# Side-chain changes in a nanobody against FtsJ

The target is cell division protein FtsJ from Cohnella, possibly a single domain of it.

Target sequence: MKNLFLDDKRVAPDGYVLVKSVRQCIEYLERNAVARLSLDYNLGKNKPKGYRVALYMVRRKKFPPHITIHSNSPRGRMKMYRLLARHKPKGVSLEIRPLPTPLK

Starting nanobody, numbered sequentially along the chain: QVKLEESGGGLVQAGGSLRLSCAASGSTSSIFMVGWFRQAPGKEREFVADILLIFGKTYYADSVKGRFTIYRDNYKNTVYLQMNSLKPEDTAVYYCNALIDEGGYDYWGQGTQVTVSS

Structure prediction before any mutation:
Amino acid sequence: MKNLFLDDKRVAPDGYVLVKSVRQCIEYLERNAVARLSLDYNLGKNKPKGYRVALYMVRRKKFPPHITIHSNSPRGRMKMYRLLARHKPKGVSLEIRPLPTPLK
Amino acid sequence: QVKLEESGGGLVQAGGSLRLSCAASGSTSSIFMVGWFRQAPGKEREFVADILLIFGKTYYADSVKGRFTIYRDNYKNTVYLQMNSLKPEDTAVYYCNALIDEGGYDYWGQGTQVTVSS
Repeated sequence: MKNLFLDDKRVAPDGYVLVKSVRQCIEYLERNAVARLSLDYNLGKNKPKGYRVALYMVRRKKFPPHITIHSNSPRGRMKMYRLLARHKPKGVSLEIRPLPTPLK
Repeated sequence: QVKLEESGGGLVQAGGSLRLSCAASGSTSSIFMVGWFRQAPGKEREFVADILLIFGKTYYADSVKGRFTIYRDNYKNTVYLQMNSLKPEDTAVYYCNALIDEGGYDYWGQGTQVTVSS
């Protein structure tokens, strides 16, 4: 299984595959088993927001076991968090984190 | 830019069928997901069905599963919603939605009215 990091600007943490858009993220989720998914909200000017990946997961009932929201957008991360928390199966972990940091 | 035109709505008796069409024009090559949503008076807009175009993968709301079928005609840049066994509770304005990689915004059609009489 793979770890997936959705972000248009940041470098992915070690052990994560980087995707830079909603399209790339959704296509990867359709083709691959993903253990850990970390989501940003803002993905560039005039690009679909990461919230669309959360909607995709809810509509398709397809959740990675571990979901992190790493967005710095307070409203964007809470929008994604409320949606996922309301609909996720009990075995799925969901957390909000600041930007990923190296191990210290 | 992408423009969406819905058609095929109308008045139908319960148990009847309708086929909705969502024709896309403009920069259509960047569309990767198309969906149908509906809104009844006084209710929030709700998901009906979508299709992920690259894989042809479809998904349906529980309330329409087995009765509605979404499918694509690549030659016409058109996505269809075949609605069978219609019920009065299916009465709503139906909206097409397209998600594109470029341009940054969801595109919505104008809506088409479906009215199912008992």

All structures and binding outcomes here are computed predictions, not measurements.

## The binder loops and the target's helices

Trial 1 makes the change F32M in CDR1, and it is expected to reduce affinity. In the starting design, F32 rests against the target's V22 and R23. With methionine, the binder has no reliable pose, so its new contacts are unknown. A flexible chain may be a poor substitute for a flat, rigid ring here.

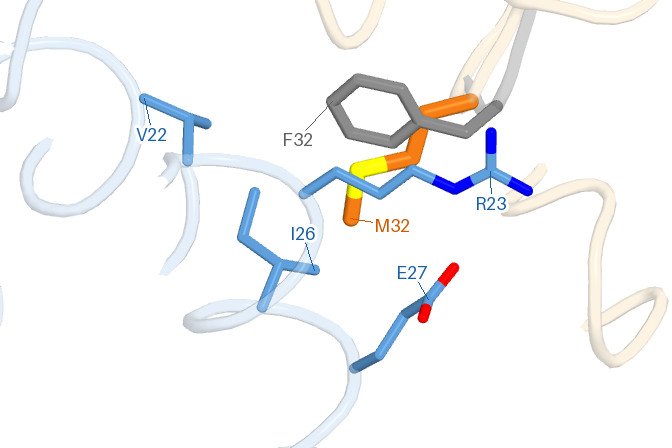
F32M laid onto the earlier pose near target V22, R23, I26 and E27, with the old side chain gray, the new one orange and target residues blue. Each close-up shows one of several predicted models, with close polar atoms joined by dashes; the description keeps to bonds found in a majority of the models.

Trial 2 pairs L52S in CDR2 with D106N in CDR3, and expected affinity stays about the same. Binder L52 lies against the target's I26 and E30, while D106 forms a salt bridge with target R52. Neither replacement keeps a consistent contact, and the pose shifts. The contacts do not explain why these losses cost so little. The starting design remains the working design.

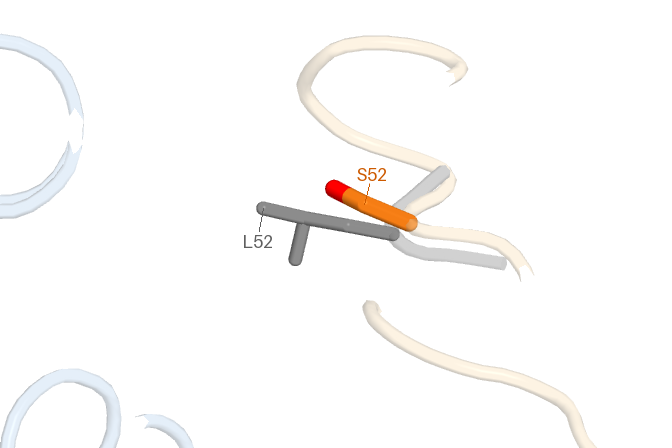
L52S, with the old binder laid onto the new pose and no target residue close enough to draw.

In trial 3, L52F and G104Y together are expected to reduce affinity. Before the changes, L52 meets target I26 and E30, and the backbone of G104 hydrogen-bonds to the backbone of target N46. Afterward, the binder cannot be placed with confidence. Either new ring could crowd its site, and losing glycine could strain CDR3, but the trial does not separate these possibilities.

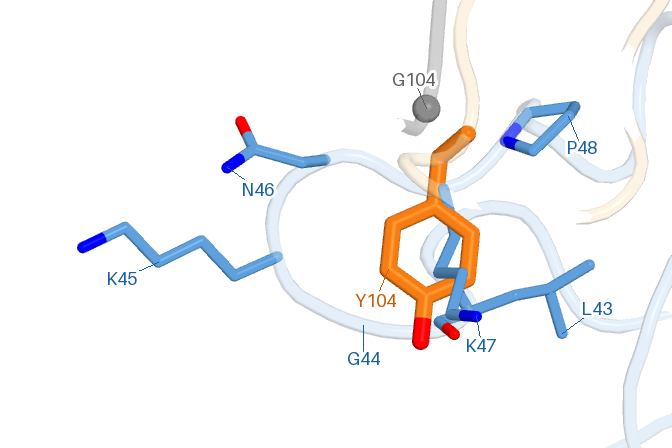
G104Y laid onto the earlier pose beside the target stretch from L43 to P48.

Trial 4 combines N97S and D101N in CDR3, a pair also expected to reduce affinity. N97 has no lasting target contact, whereas D101 lies against target R23. The variant's pose is uncertain. Removing a negative charge beside an arginine is a plausible cause, though N97S may contribute. The working design is still the starting one.

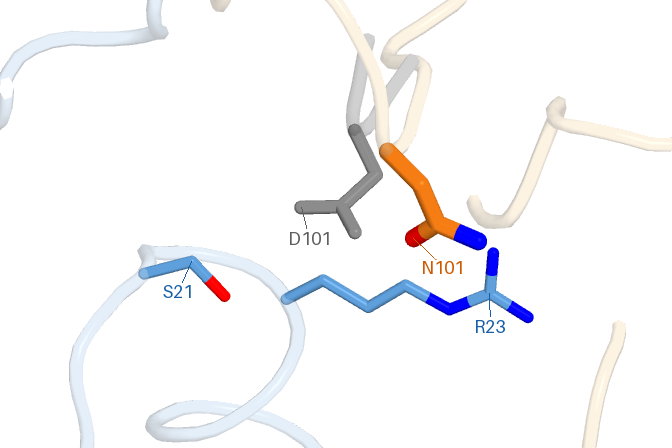
D101N laid onto the earlier pose near target S21 and R23.

## CDR3 around the target's N46 and R52

Trial 5 introduces L99F and Y105G, which are expected to enhance affinity greatly. L99 only grazes target R52, but F99 packs against V22, P48 and R52. Y105 has no stable contact, and the glycine replacing it brushes P48. Elsewhere, binder F32 gains contact with target I26 as L52 loses it.

The phenylalanine probably fills space that leucine leaves open, covering nonpolar side chains and the hydrocarbon stem of an arginine. Glycine may help the loop settle around it, so neither change can take the credit alone. Both enter the working design.

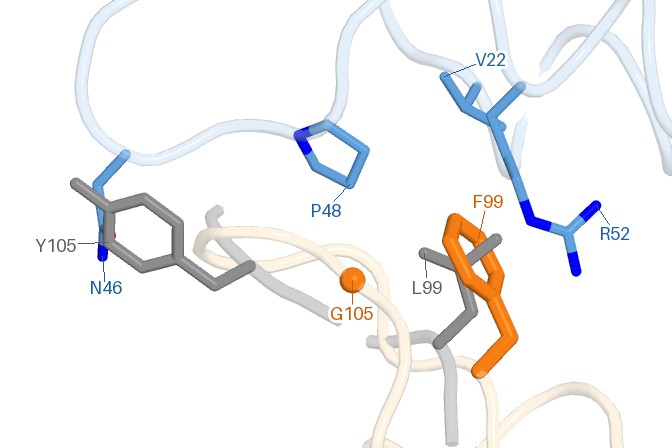
L99F and Y105G with target V22, N46, P48 and R52.

With G103Q in trial 6, affinity is expected to fall. G103 makes a backbone-to-backbone hydrogen bond with target N46. The glutamine variant adopts a different pose, in which this position has a backbone hydrogen bond to target Y51 instead. Glycine allows backbone angles that other residues find costly, which may matter in this turn.

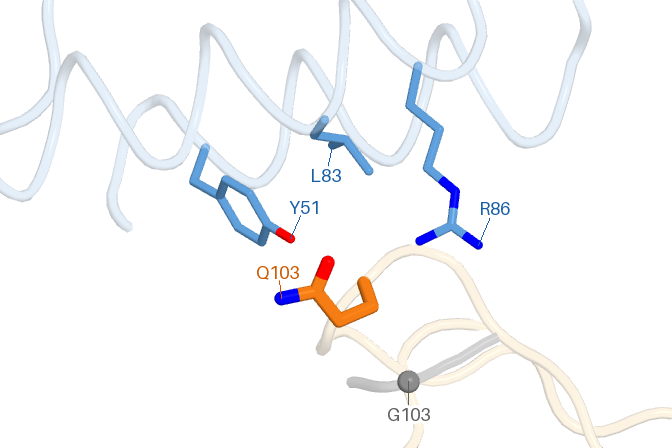
G103Q, with the old binder laid onto the new pose, near target Y51, L83 and R86.

Trial 7 tests N97R, which is expected to reduce affinity. The asparagine makes no regular contact, while the arginine brings a positive charge close to target R52. Repulsion between them is the likely penalty, and a new salt bridge from binder D50 to target R59 does not appear to make up for it. N97 stays.

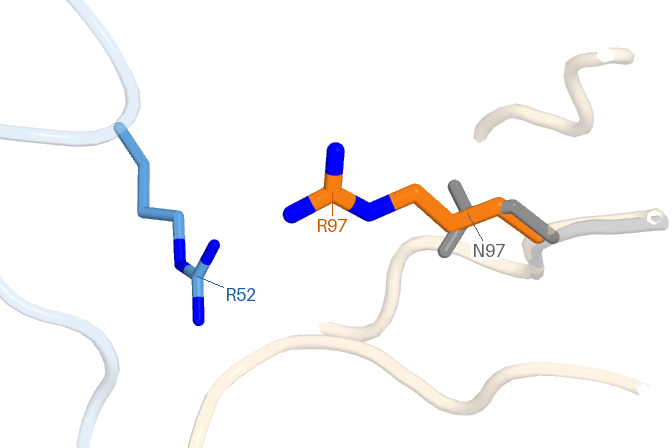
N97R beside target R52.

## CDR1 and the rim of the interface

M33L, the change in trial 8, is expected to enhance affinity by a large margin. M33 lightly touches the target's I26, R52, Y56 and R60, whereas L33 packs against Y56. Binder K57 also loses a hydrogen bond to the backbone of target E30. A compact, branched side chain may sit between the target's helices more comfortably than a long, mobile one, although these modest differences hardly account for the size of the gain. L33 is carried forward.

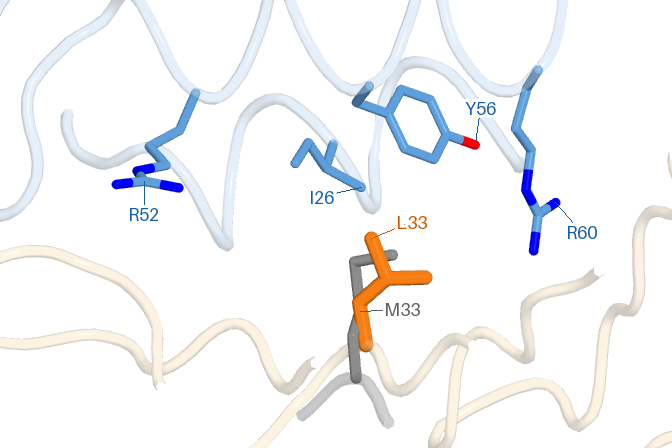
M33L among target I26, R52, Y56 and R60.

Trial 9 places G103E in CDR3 and is expected to reduce affinity. Glutamate keeps the backbone hydrogen bond with target N46 and adds packing against that residue, but framework residue F47 loses contact with target R59. Both replacements of G103 fare worse, whether or not the bond survives, which suggests that the loop benefits from glycine itself.

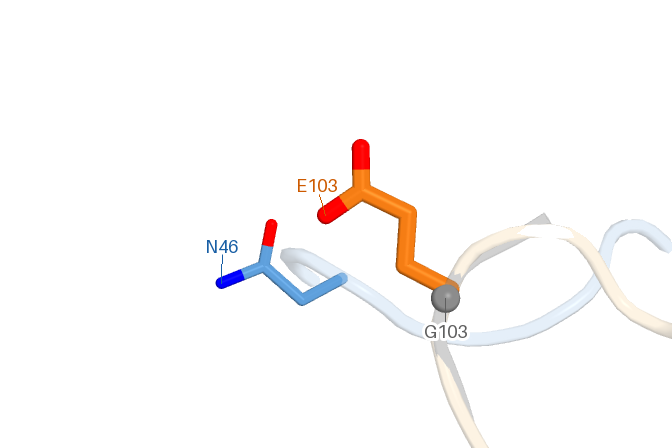
G103E beside target N46.

In trial 10, F32G and Y59S are expected to reduce affinity sharply. F32 covers target V22, R23 and I26. Binder Y59, in CDR2, lies along target R60 and hydrogen-bonds to its backbone. No dependable pose remains once both rings are gone. Glycine and serine probably leave too much surface uncovered, though the share of each is unknown.

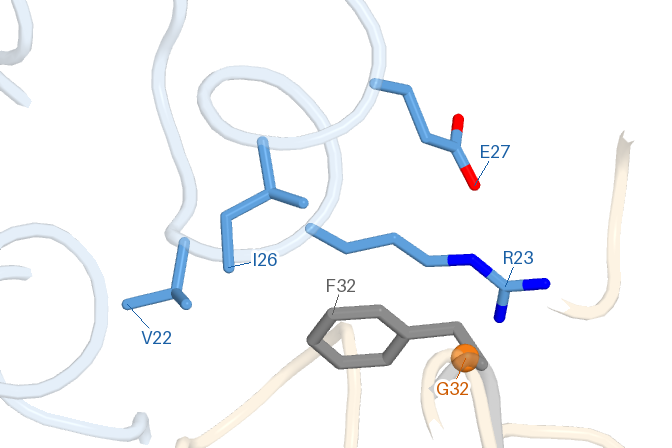
F32G laid onto the earlier pose near target V22, R23, I26 and E27.

Trial 11 shortens a CDR2 side chain with I51V, leaving expected affinity essentially unchanged. Isoleucine and valine both make only glancing contact with target R60, so the missing carbon seems to matter little. The working design keeps I51.

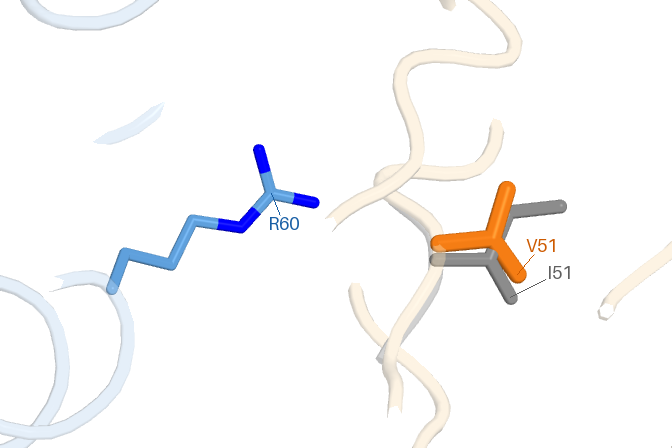
I51V near target R60.

Little difference in affinity is expected from I100T in trial 12. This CDR3 position skims target P48 with either residue. Its tolerance of a smaller, more polar side chain suggests that it is peripheral to the interface. The change is not kept.

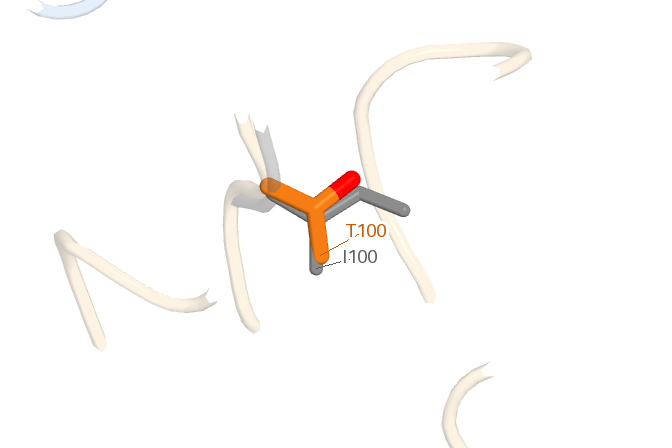
I100T, with no target residue close enough to draw.

## CDR2 at the target's E30 and R60

Trial 13 makes the change K57S, which is expected to enhance affinity. K57 packs against target E30 and has a backbone hydrogen bond with R60, but its starting salt bridge to E30 is no longer present. Serine keeps both remaining interactions and adds a hydrogen bond to E30. Binder L52 regains target I26 and F99 reaches target L55, while L33 loosens its contact with Y56.

A short hydroxyl side chain may engage the glutamate with less loss of freedom than lysine, and let neighboring residues settle closer. S57 joins the working design.

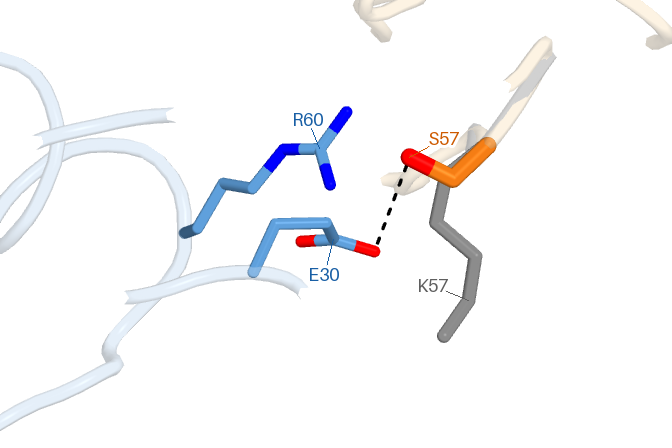
K57S with target E30 and R60.

## CDR1 against the two helices

For S30E in trial 14, a steep drop in affinity is expected. S30 just reaches target R23, and the glutamate variant has no trustworthy pose. An acid near an arginine might seem attractive, and the faint original contact does not explain the result. The larger, charged side chain may disturb CDR1 or repel nearby acidic residues.

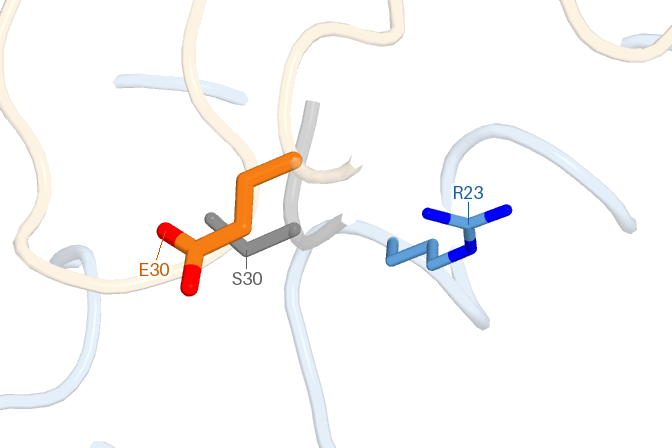
S30E near target R23.

Trial 15 tries L33F, which is expected to reduce affinity substantially. In the working design, L33 now only brushes target Y56 and R60. F33 packs against R59 and R60, but the binder sits in a different pose. Set beside the results for methionine and leucine, this suggests a site that suits a compact aliphatic group and cannot take a ring without rearranging.

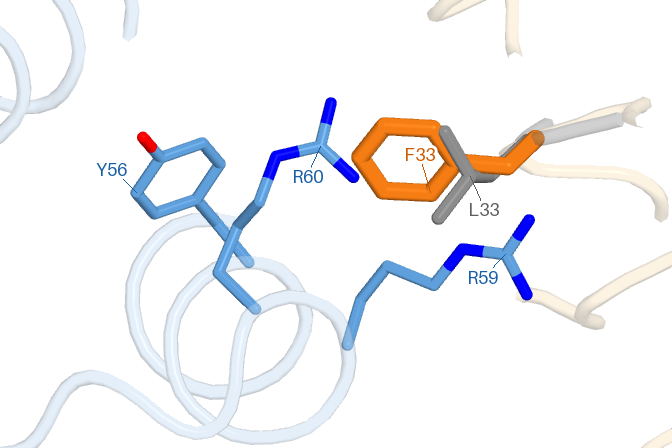
L33F, with the old binder laid onto the new pose, near target Y56, R59 and R60.

F32W in trial 16 is expected to bring a large reduction in affinity. F32 contacts target R23 and I26, and tryptophan extends this to V22. However, binder L52 loses I26, and F99 loses both I26 and L55. The bigger ring appears to gain its own contact by holding its neighbors away from the target.

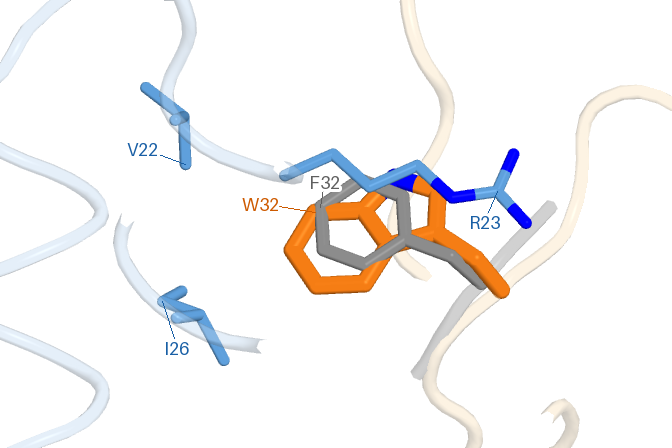
F32W against target V22, R23 and I26.

Trial 17 combines F32Q with G105M, and the pair is expected to reduce affinity severely. F32 sits against target R23 and I26, and G105 lightly touches P48 and R52. The variant yields no convincing pose. Glutamine puts a polar amide against a partly nonpolar patch, and methionine adds bulk where CDR3 may need room. Either or both could be responsible.

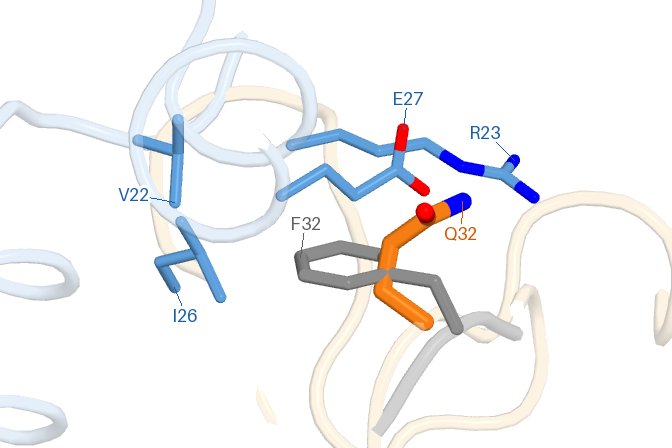
F32Q laid onto the earlier pose near target V22, R23, I26 and E27.

## The complex and its interface

The best design overall is the working design from trial 13, carrying M33L, K57S, L99F and Y105G. Its interface is predicted with confidence, and its expected affinity is far above that of the starting design.

Final sequence: QVKLEESGGGLVQAGGSLRLSCAASGSTSSIFLVGWFRQAPGKEREFVADILLIFGSTYYADSVKGRFTIYRDNYKNTVYLQMNSLKPEDTAVYYCNAFIDEGGGDYWGQGTQVTVSS

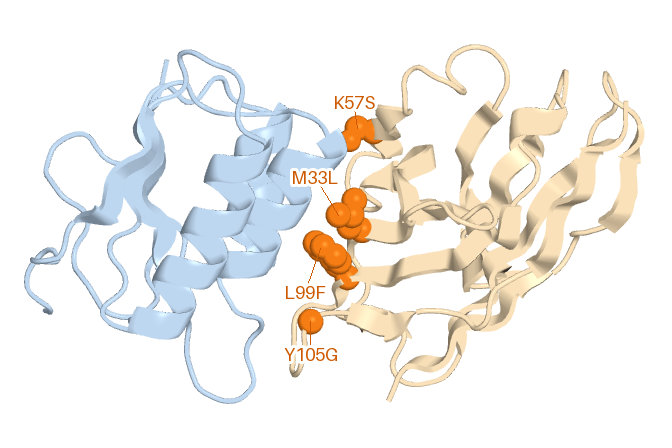
The whole final complex, with the target pale blue, the binder pale orange and side chains that differ from the start as orange spheres.

The predictions favor closely fitted nonpolar side chains across the target's two helices. Binder F32 covers target R23 and I26, and every variant that replaces it fares worse, including those with methionine or tryptophan alone. F99, introduced together with G105, spans target I26, R52, L55 and R59. At neighboring binder position 33, leucine is preferred to both methionine and phenylalanine.

Along the target's E27, E30 and R31, the binder presents L52, I54 and F55, and a small hydrogen-bonding serine is favored over lysine at position 57. The target's arginines meet rings, acids and neutral polar groups: binder F37, F47 and N97 at R59, D50 and Y59 at R60, D101 at R23, and D106 at R52. Most of these are not tested alone, and L52 and D106 can be replaced together in the starting design with little predicted effect.

The predictions also favor a glycine-rich CDR3 tip, where the backbone of G103 bonds to target N46 and that of G104 to target R52. Binder positions 51 and 100 tolerate the smaller residues tried. The changes to avoid are arginine at binder position 97, glutamate at 30, glutamine or glutamate at 103, and oversized rings at 32 or 33, where added contact comes at the expense of the surrounding fit.